The target was aminoglycoside N(6')-acetyltransferase type 1, with the sequence: MQIRATADGHDRDWLALRRAFIPELNSREHAAILRQFMAESAGFQAFVAHADDGQAMGFAEVSVRTDYVNGCEFRPALYLEGIYVDPGQRGRGVARALCEAAEGWGLEQGCREFASDVHQNDAGSLAAHAALGFEETERVVFFRRPIRQRQGA

The starting design was a minibinder of 69 residues: SMKKLTKEEQADAVEAIKQLAEAADRAIKKYEASLGTEDAGEIGERLDWFLWYVGKLAARFTKAIKDSQ

This is the structural model for those sequences.
Amino acid sequence: MQIRATADGHDRDWLALRRAFIPELNSREHAAILRQFMAESAGFQAFVAHADDGQAMGFAEVSVRTDYVNGCEFRPALYLEGIYVDPGQRGRGVARALCEAAEGWGLEQGCREFASDVHQNDAGSLAAHAALGFEETERVVFFRRPIRQRQGA
Amino acid sequence: SMKKLTKEEQADAVEAIKQLAEAADRAIKKYEASLGTEDAGEIGERLDWFLWYVGKLAARFTKAIKDSQ
Repeated sequence: MQIRATADGHDRDWLALRRAFIPELNSREHAAILRQFMAESAGFQAFVAHADDGQAMGFAEVSVRTDYVNGCEFRPALYLEGIYVDPGQRGRGVARALCEAAEGWGLEQGCREFASDVHQNDAGSLAAHAALGFEETERVVFFRRPIRQRQGA
Repeated sequence: SMKKLTKEEQADAVEAIKQLAEAADRAIKKYEASLGTEDAGEIGERLDWFLWYVGKLAARFTKAIKDSQ
């Protein structure tokens, strides 16, 4: 298994994996979303896993976050933005290998922590993060109230 | 610190959020149509990962728009 870095939003294997992950979006829509994502990031990198025969197996997408990240003590932090493994490639350590490659890149970017977030009701994502070696740090409850608009200004 | 988005980039971010929301709606409908079939488990698992991913991207794009205004 080989892990390859890419930030080319038109990378053939990366887009093919994204279309398998989200078939509801076409290739043009995927590329546009990736462009927007990369434009907003202080640093962005994707990693694509390939089998020894060259078959694309999965991808991870990470960014460098320079502002506050819940549960982190240091800045900048490496952040897991997305991860996908083809169903036929599960159980082969693909997700772990992708995360390890991403950590190597994160160290080069000055990151000391690798962070992510999960909605507390998403049991599947919670279990998968624990299996990848992420440690739960905190849970957050968000509150809001409307602000009354001023009249006659 | 963060780069502020141009007006064009802000419009692109709004469009990306709309595309993600429409894709989420279609994915939910696909899952609902799969109920009672052998495919429901796999489709549901993919939907969980997709909704996790979509939620993070939408929040990120929303923040970038707000920070640029």

The site combined a helical target surface around I33, Q36, F37 and E40, a loop from I22 to L25, and strand residues including R65 and E81. It offered hydrophobic patches among acidic side chains. The binder's first helix met the loop and the helical surface, while its second supplied most of the interface through aromatic and basic residues.

All structures and binding outcomes described here were computational predictions, and none came from an assay. Each mutant was made from, and compared with, the best design so far, called the incumbent.

## Mutant 1: K30M/W52Y

Binder K30, in the first helix, only grazed target P23 and E24. W52, in the second, lay against target L80, G82, I83 and H129 and hydrogen-bonded to the D117 backbone. Predicted binding was greatly reduced. No reliable pose emerged; the smaller tyrosine may have filled the tryptophan's space poorly, but its effect could not be separated from that of K30M.

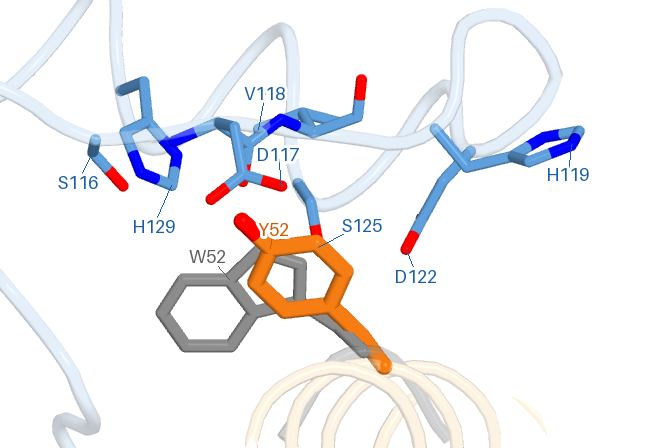
W52Y overlaid on the incumbent's pose, with the old side chain gray, the new one orange and target residues, including D117 and H129, blue. Only one of the repeated predictions is pictured each time, with dashes for its possible hydrogen bonds; the description keeps to bonds found in a majority of the models.

## Mutant 2: E42M

In the binder's second helix, E42 rested against target P87. Exchanging its carboxylate for a neutral thioether brought a large predicted loss. The mutant could not be placed with confidence, and the modest original contact did not explain so strong an effect.

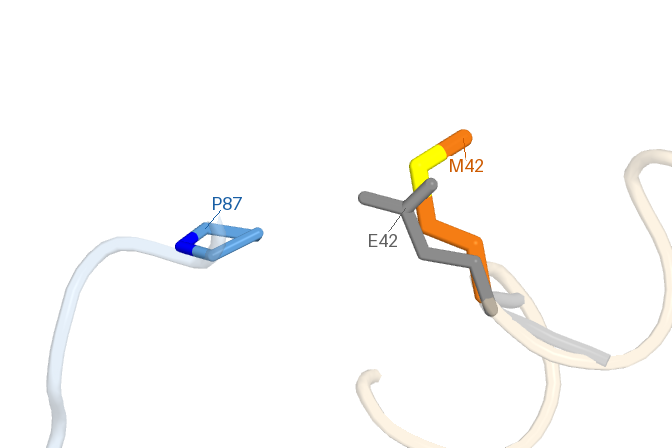
E42M beside target P87, superimposed on the incumbent's pose.

## Mutant 3: L5P/R26M

L5, in the binder's N-terminal loop, brushed target Q36 and E40, while first-helix R26 lay against target E24 and hydrogen-bonded to its backbone. The mutant ranked lower, and its placement was uncertain. Methionine's inability to donate that bond or proline's restriction of the loop could have been responsible.

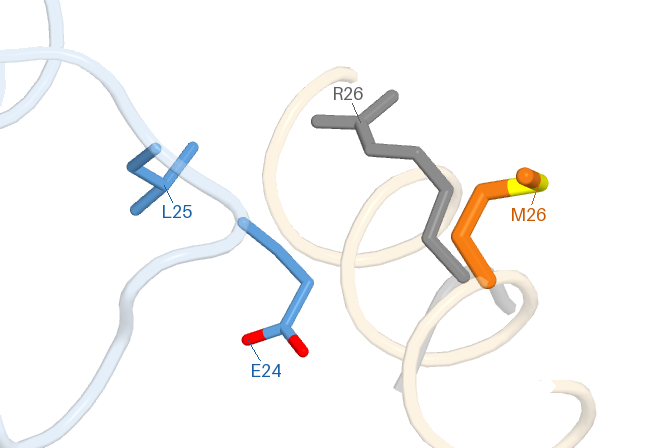
R26M near target E24 and L25, overlaid on the incumbent's pose.

## Mutant 4: L20R/R60K

Binder L20, in the first helix, contacted target I33. R60, in the second, lay along target F37, hydrogen-bonded to S41 and formed a salt bridge with E81, close to the like-charged R65. The predicted effect was strongly negative, with no dependable pose. A charge beside I33 and lysine's shorter reach were both plausible causes.

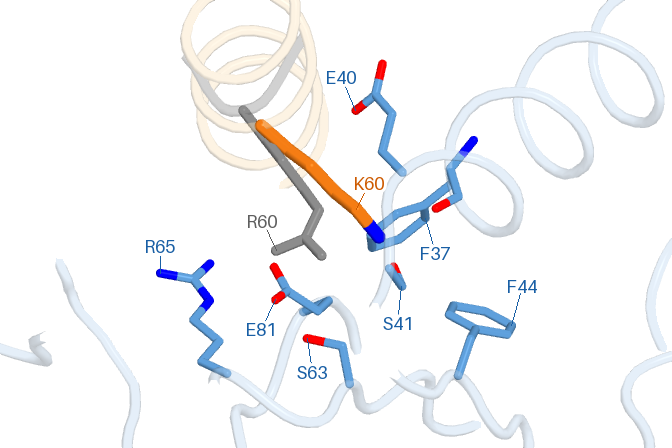
R60K in the incumbent's pose, with target F37, S41, R65 and E81.

## Mutant 5: Y53A

Y53, midway along the binder's second helix, hydrogen-bonded to target R18 and E61 and nestled among F21, I22, E81 and G82. With alanine there, the design ranked far lower and had no well-defined position. Truncation probably left a cavity as well as removing the bonding hydroxyl.

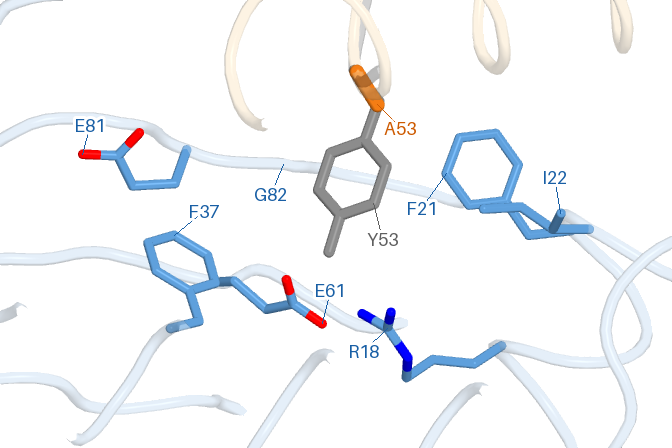
Y53A overlaid on the incumbent's pose, among target R18, F21, I22 and E61.

## Mutant 6: F50L/F61L

Both phenylalanines belonged to the binder's second helix: F50 touched target I22, and F61 covered target I33, Q36, F37 and E40. Predicted binding was reduced. No trustworthy complex was obtained, but leucine presumably offered less packing surface than a flat ring at one or both positions.

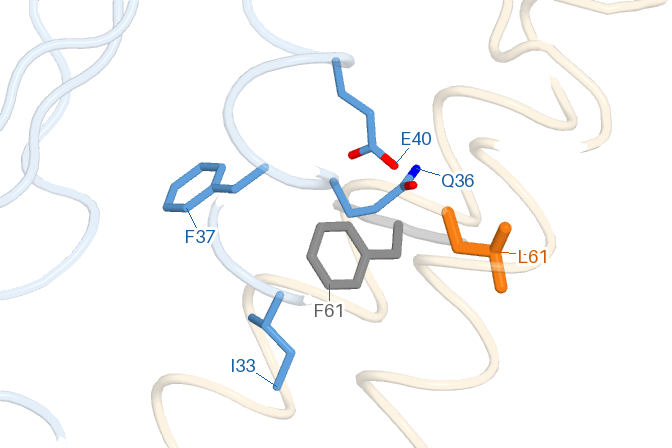
F61L in the incumbent's pose, facing target I33, Q36, F37 and E40.

## Mutant 7: R60D

This replacement reversed the charge of the binder arginine that engaged target F37, S41 and E81. The result was a predicted loss, with the binding geometry unresolved. Aspartate was probably too short to cover F37 and poorly suited to the nearby target carboxylates.

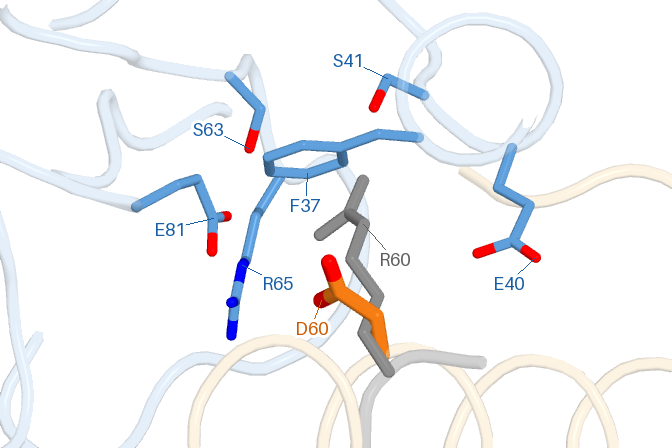
R60D superimposed on the incumbent's pose, near target F37, E40, R65 and E81.

## Mutant 8: R26Y

Binder R26, which bonded to the backbone of target E24, was here replaced alone. The predicted effect was negative. Although no firm pose was available, the result suggested that a flexible, positive hydrogen-bond donor suited this acidic loop better than a neutral ring.

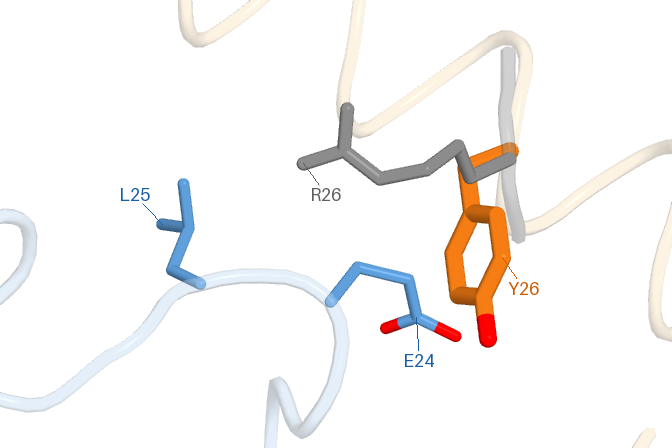
R26Y beside target E24 and L25, overlaid on the incumbent's pose.

## Mutant 9: R46W

R46, in the binder's second helix, hydrogen-bonded to the backbone of target F21, touched P23 and formed a salt bridge with E24. Predicted binding was greatly improved, and this mutant displaced the starting design as the incumbent.

The tryptophan lay against target E24, and the pose shifted. Binder L5 now met target A39, binder W49 reached target I22, and binder R26 gained a salt bridge with target E29. Packing was lost between binder A13, A23 and R26 and target Q36, L25 and E24, respectively. The gain may have owed more to this resettling than to the indole's own contact.

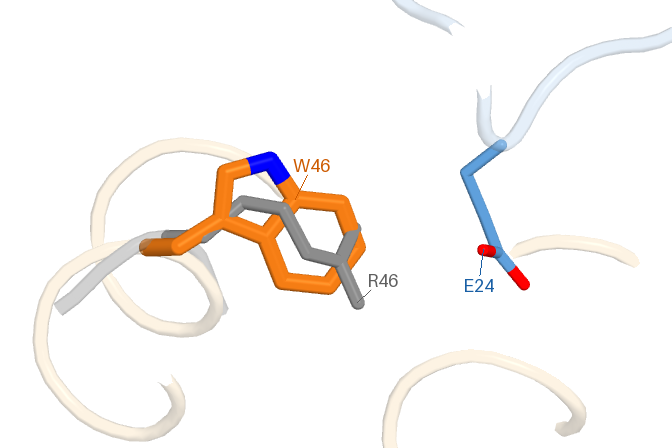
R46W beside target E24, with the previous binder overlaid on the new pose.

## Mutant 10: L20I

Binder L20 still rested on target I33 in the new incumbent. Its isomer isoleucine produced a large predicted loss and no reliable pose. Branching nearer the backbone may have spoiled the fit against I33 or weakened the helix, so hydrophobicity alone seemed insufficient.

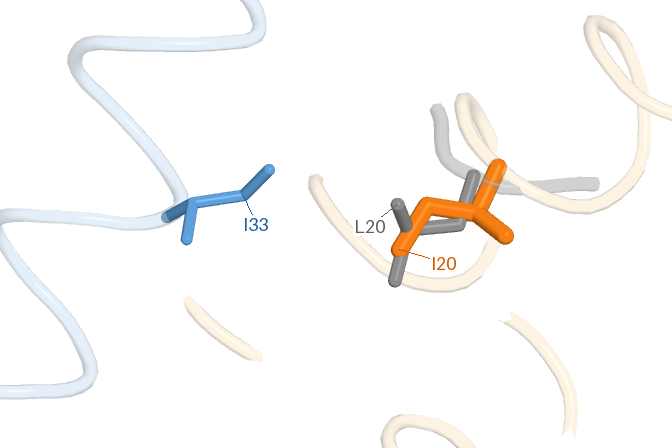
L20I facing target I33, superimposed on the incumbent's pose.

## Mutant 11: A13T/K56Y

A13, in the binder's first helix, had only marginal contact with target Q36, whereas K56, in the second, formed a salt bridge with target D117. The mutant ranked far lower and could not be positioned confidently. Losing the charge pair was a plausible cause, although threonine's weaker helix preference could also have contributed.

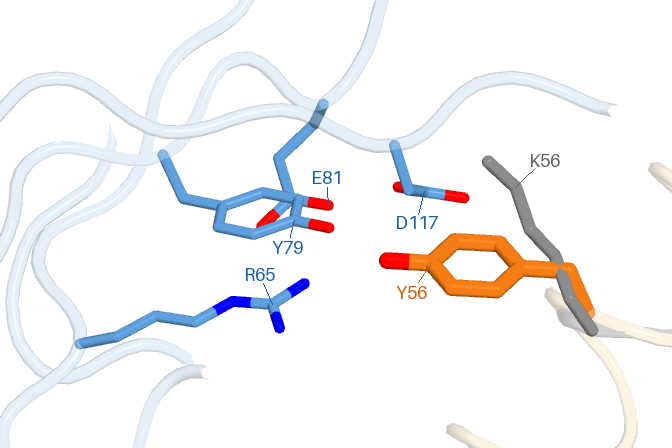
K56Y in the incumbent's pose, with target R65, Y79, E81 and D117.

## Mutant 12: Y53M/F61W

In the incumbent, binder Y53 hydrogen-bonded to target R18 and touched I22, while binder F61 met target I33, Q36 and E40. Predicted binding was sharply reduced, leaving the arrangement uncertain. Methionine lacked tyrosine's ring and hydroxyl, and tryptophan may have crowded the target helix, but neither effect was isolated.

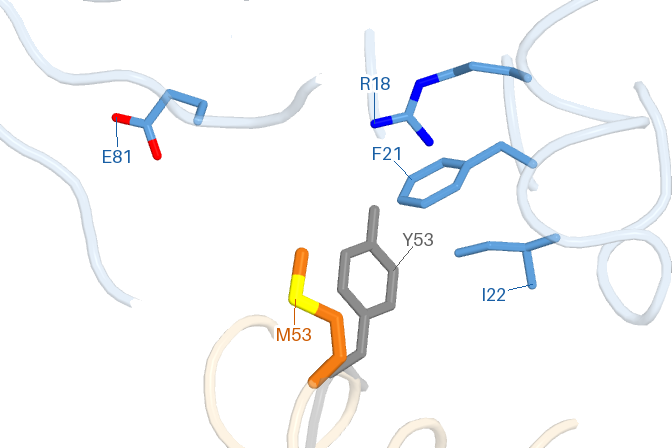
Y53M overlaid on the incumbent's pose, near target R18, F21, I22 and E81.

## Mutant 13: A27G/W52D

First-helix A27 had no persistent target contact, and binder W52 now lay against target V118 and H119. The predicted effect was positive, and both replacements joined R46W in the incumbent.

Neither G27 nor D52 held a steady contact, but the backbone of binder S1 gained a hydrogen bond to target D67. The tryptophan's packing thus appeared dispensable in this setting. The local contacts did not explain the gain, and neither replacement could be credited alone.

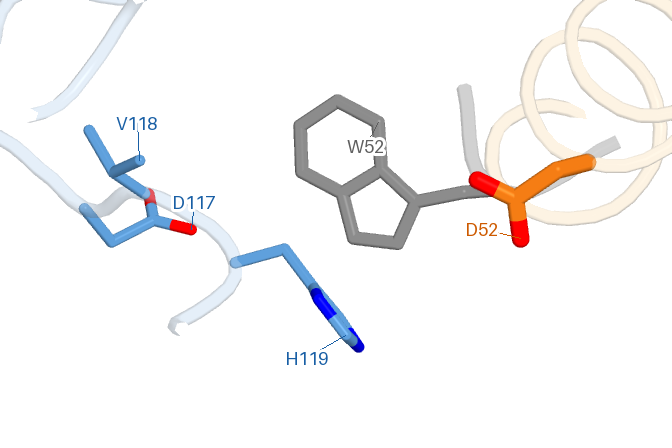
W52D with target D117, V118 and H119.

## Mutant 14: F50L/R60K

Binder F50 now spanned target I22, E24 and L25. Binder R60 lay on target F37 and paired with E40 and E81, still near R65. These conservative replacements gave a large predicted loss, without a dependable pose. Leucine may have covered the loop poorly, or lysine may have failed to bridge the carboxylates as the broad guanidinium group had.

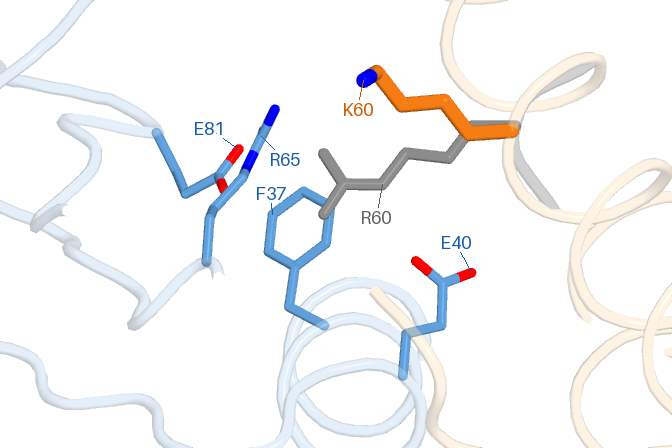
R60K superimposed on the incumbent's pose, among target F37, E40, R65 and E81.

## Mutant 15: W46R

This replacement restored the binder's original arginine where tryptophan had leaned on target E24. The mutant ranked higher and became the incumbent, retaining A27G/W52D.

R46 lay against target E24 and recovered both its salt bridge to that residue and its hydrogen bond to the F21 backbone, while binder K30 lost its own bridge to E24. These restored interactions probably helped. Since the opposite exchange had also been favored, the preference at position 46 seemed to depend on the pose and surrounding sequence.

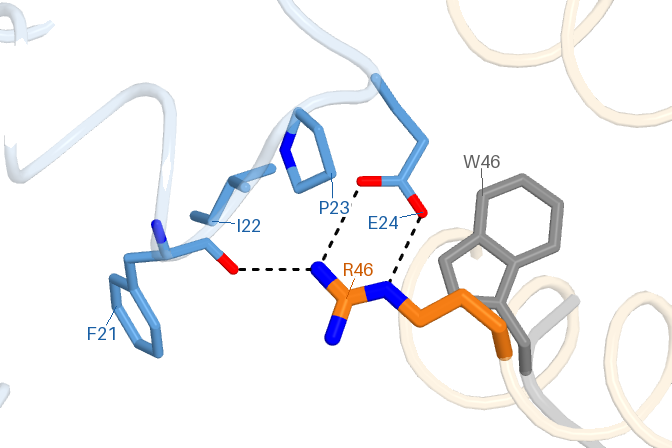
W46R with target F21, I22, P23 and E24.

## Mutant 16: E9S/F61R

E9, early in the binder's first helix, touched target A39, and binder F61 sat against target I33, Q36 and F37. The predicted effect was strongly negative, and no convincing placement was found. Putting a charge on that largely hydrophobic patch was probably costly, though shortening E9 may have mattered too.

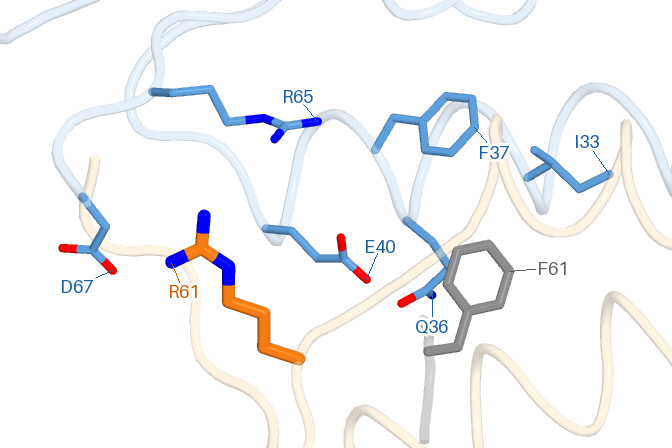
F61R in the incumbent's pose, facing target I33, Q36 and F37.

## Mutant 17: R60F

Binder R60 combined packing against target F37 and E40 with salt bridges to E40 and E81. With phenylalanine in its place, predicted binding was reduced.

The ring kept the packing but could form no salt bridge. Binder K63 gained one with target D67, while binder L5, Q19 and F61 lost contact with target A39, E29 and I33, respectively. Packing alone apparently could not substitute for arginine's charge.

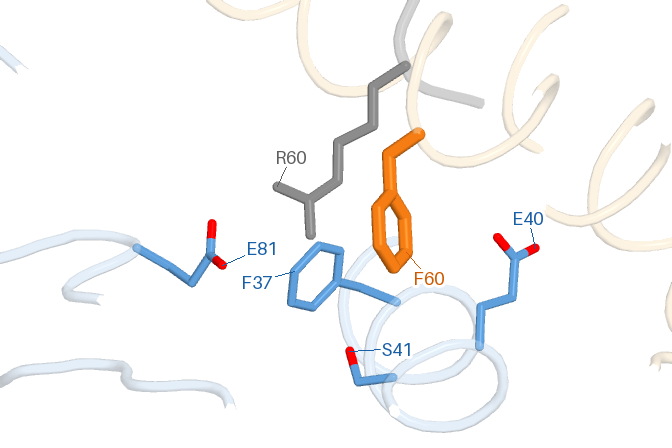
R60F with target F37, E40, S41 and E81.

## Mutant 18: A23Q

A23, in the binder's first helix, only skimmed target E24, L25 and E29. The glutamine mutant ranked lower.

Q23 contacted target L25 and E29 and hydrogen-bonded to the latter. However, binder R26 lost its bonds to target E29 and the E24 backbone, and binder L20 moved from target I33 to L25. The added contacts seemed to displace more valuable ones.

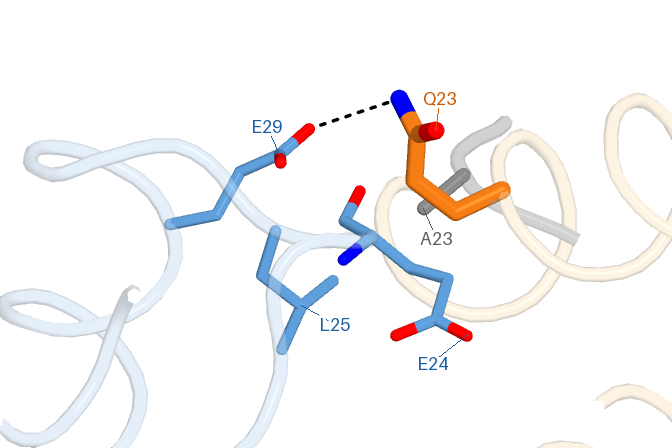
A23Q with target E24, L25 and E29.

## The final design and the target's preferences

The best design was mutant 15, which differed from the start only by A27G/W52D, yet ranked far higher and had a confidently predicted interface. Its sequence was: SMKKLTKEEQADAVEAIKQLAEAADRGIKKYEASLGTEDAGEIGERLDWFLDYVGKLAARFTKAIKDSQ

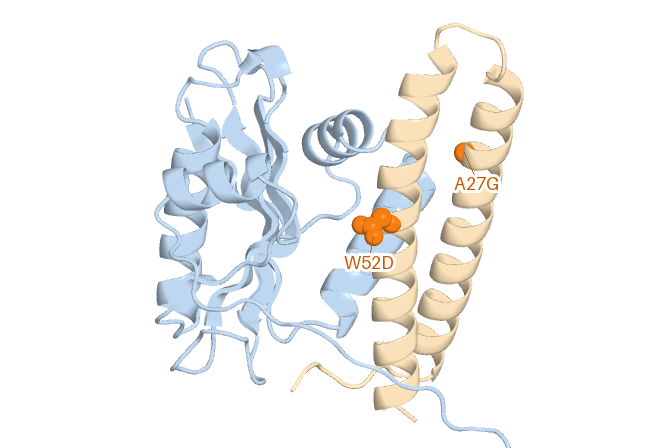
The final complex, with the target pale blue, the binder pale orange and the side chains that differ from the start as orange spheres.

The predictions favored a closely fitted hydrophobic face. Binder L20, L57 and F61 covered the target helix around I33 and F37, while binder W49, F50 and Y53 gathered around target I22. Single replacements supported leucine at position 20 and tyrosine at 53. Support for phenylalanine at 50 and 61 came only from paired replacements, and positions 49 and 57 went untested. The binder's N-terminal loop added contacts around target A39 to S41.

Around that face, the predictions favored arginines reaching target carboxylates: binder R26 for E29, R60 for E40 and E81, and, in the final background, R46 for E24. Position 52 needed no large ring in that background. The changes to avoid were removing the positive charge at 26 or 60, truncating Y53, altering the branching at 20, placing methionine at 42, and enlarging A23 at the expense of its neighbors' contacts.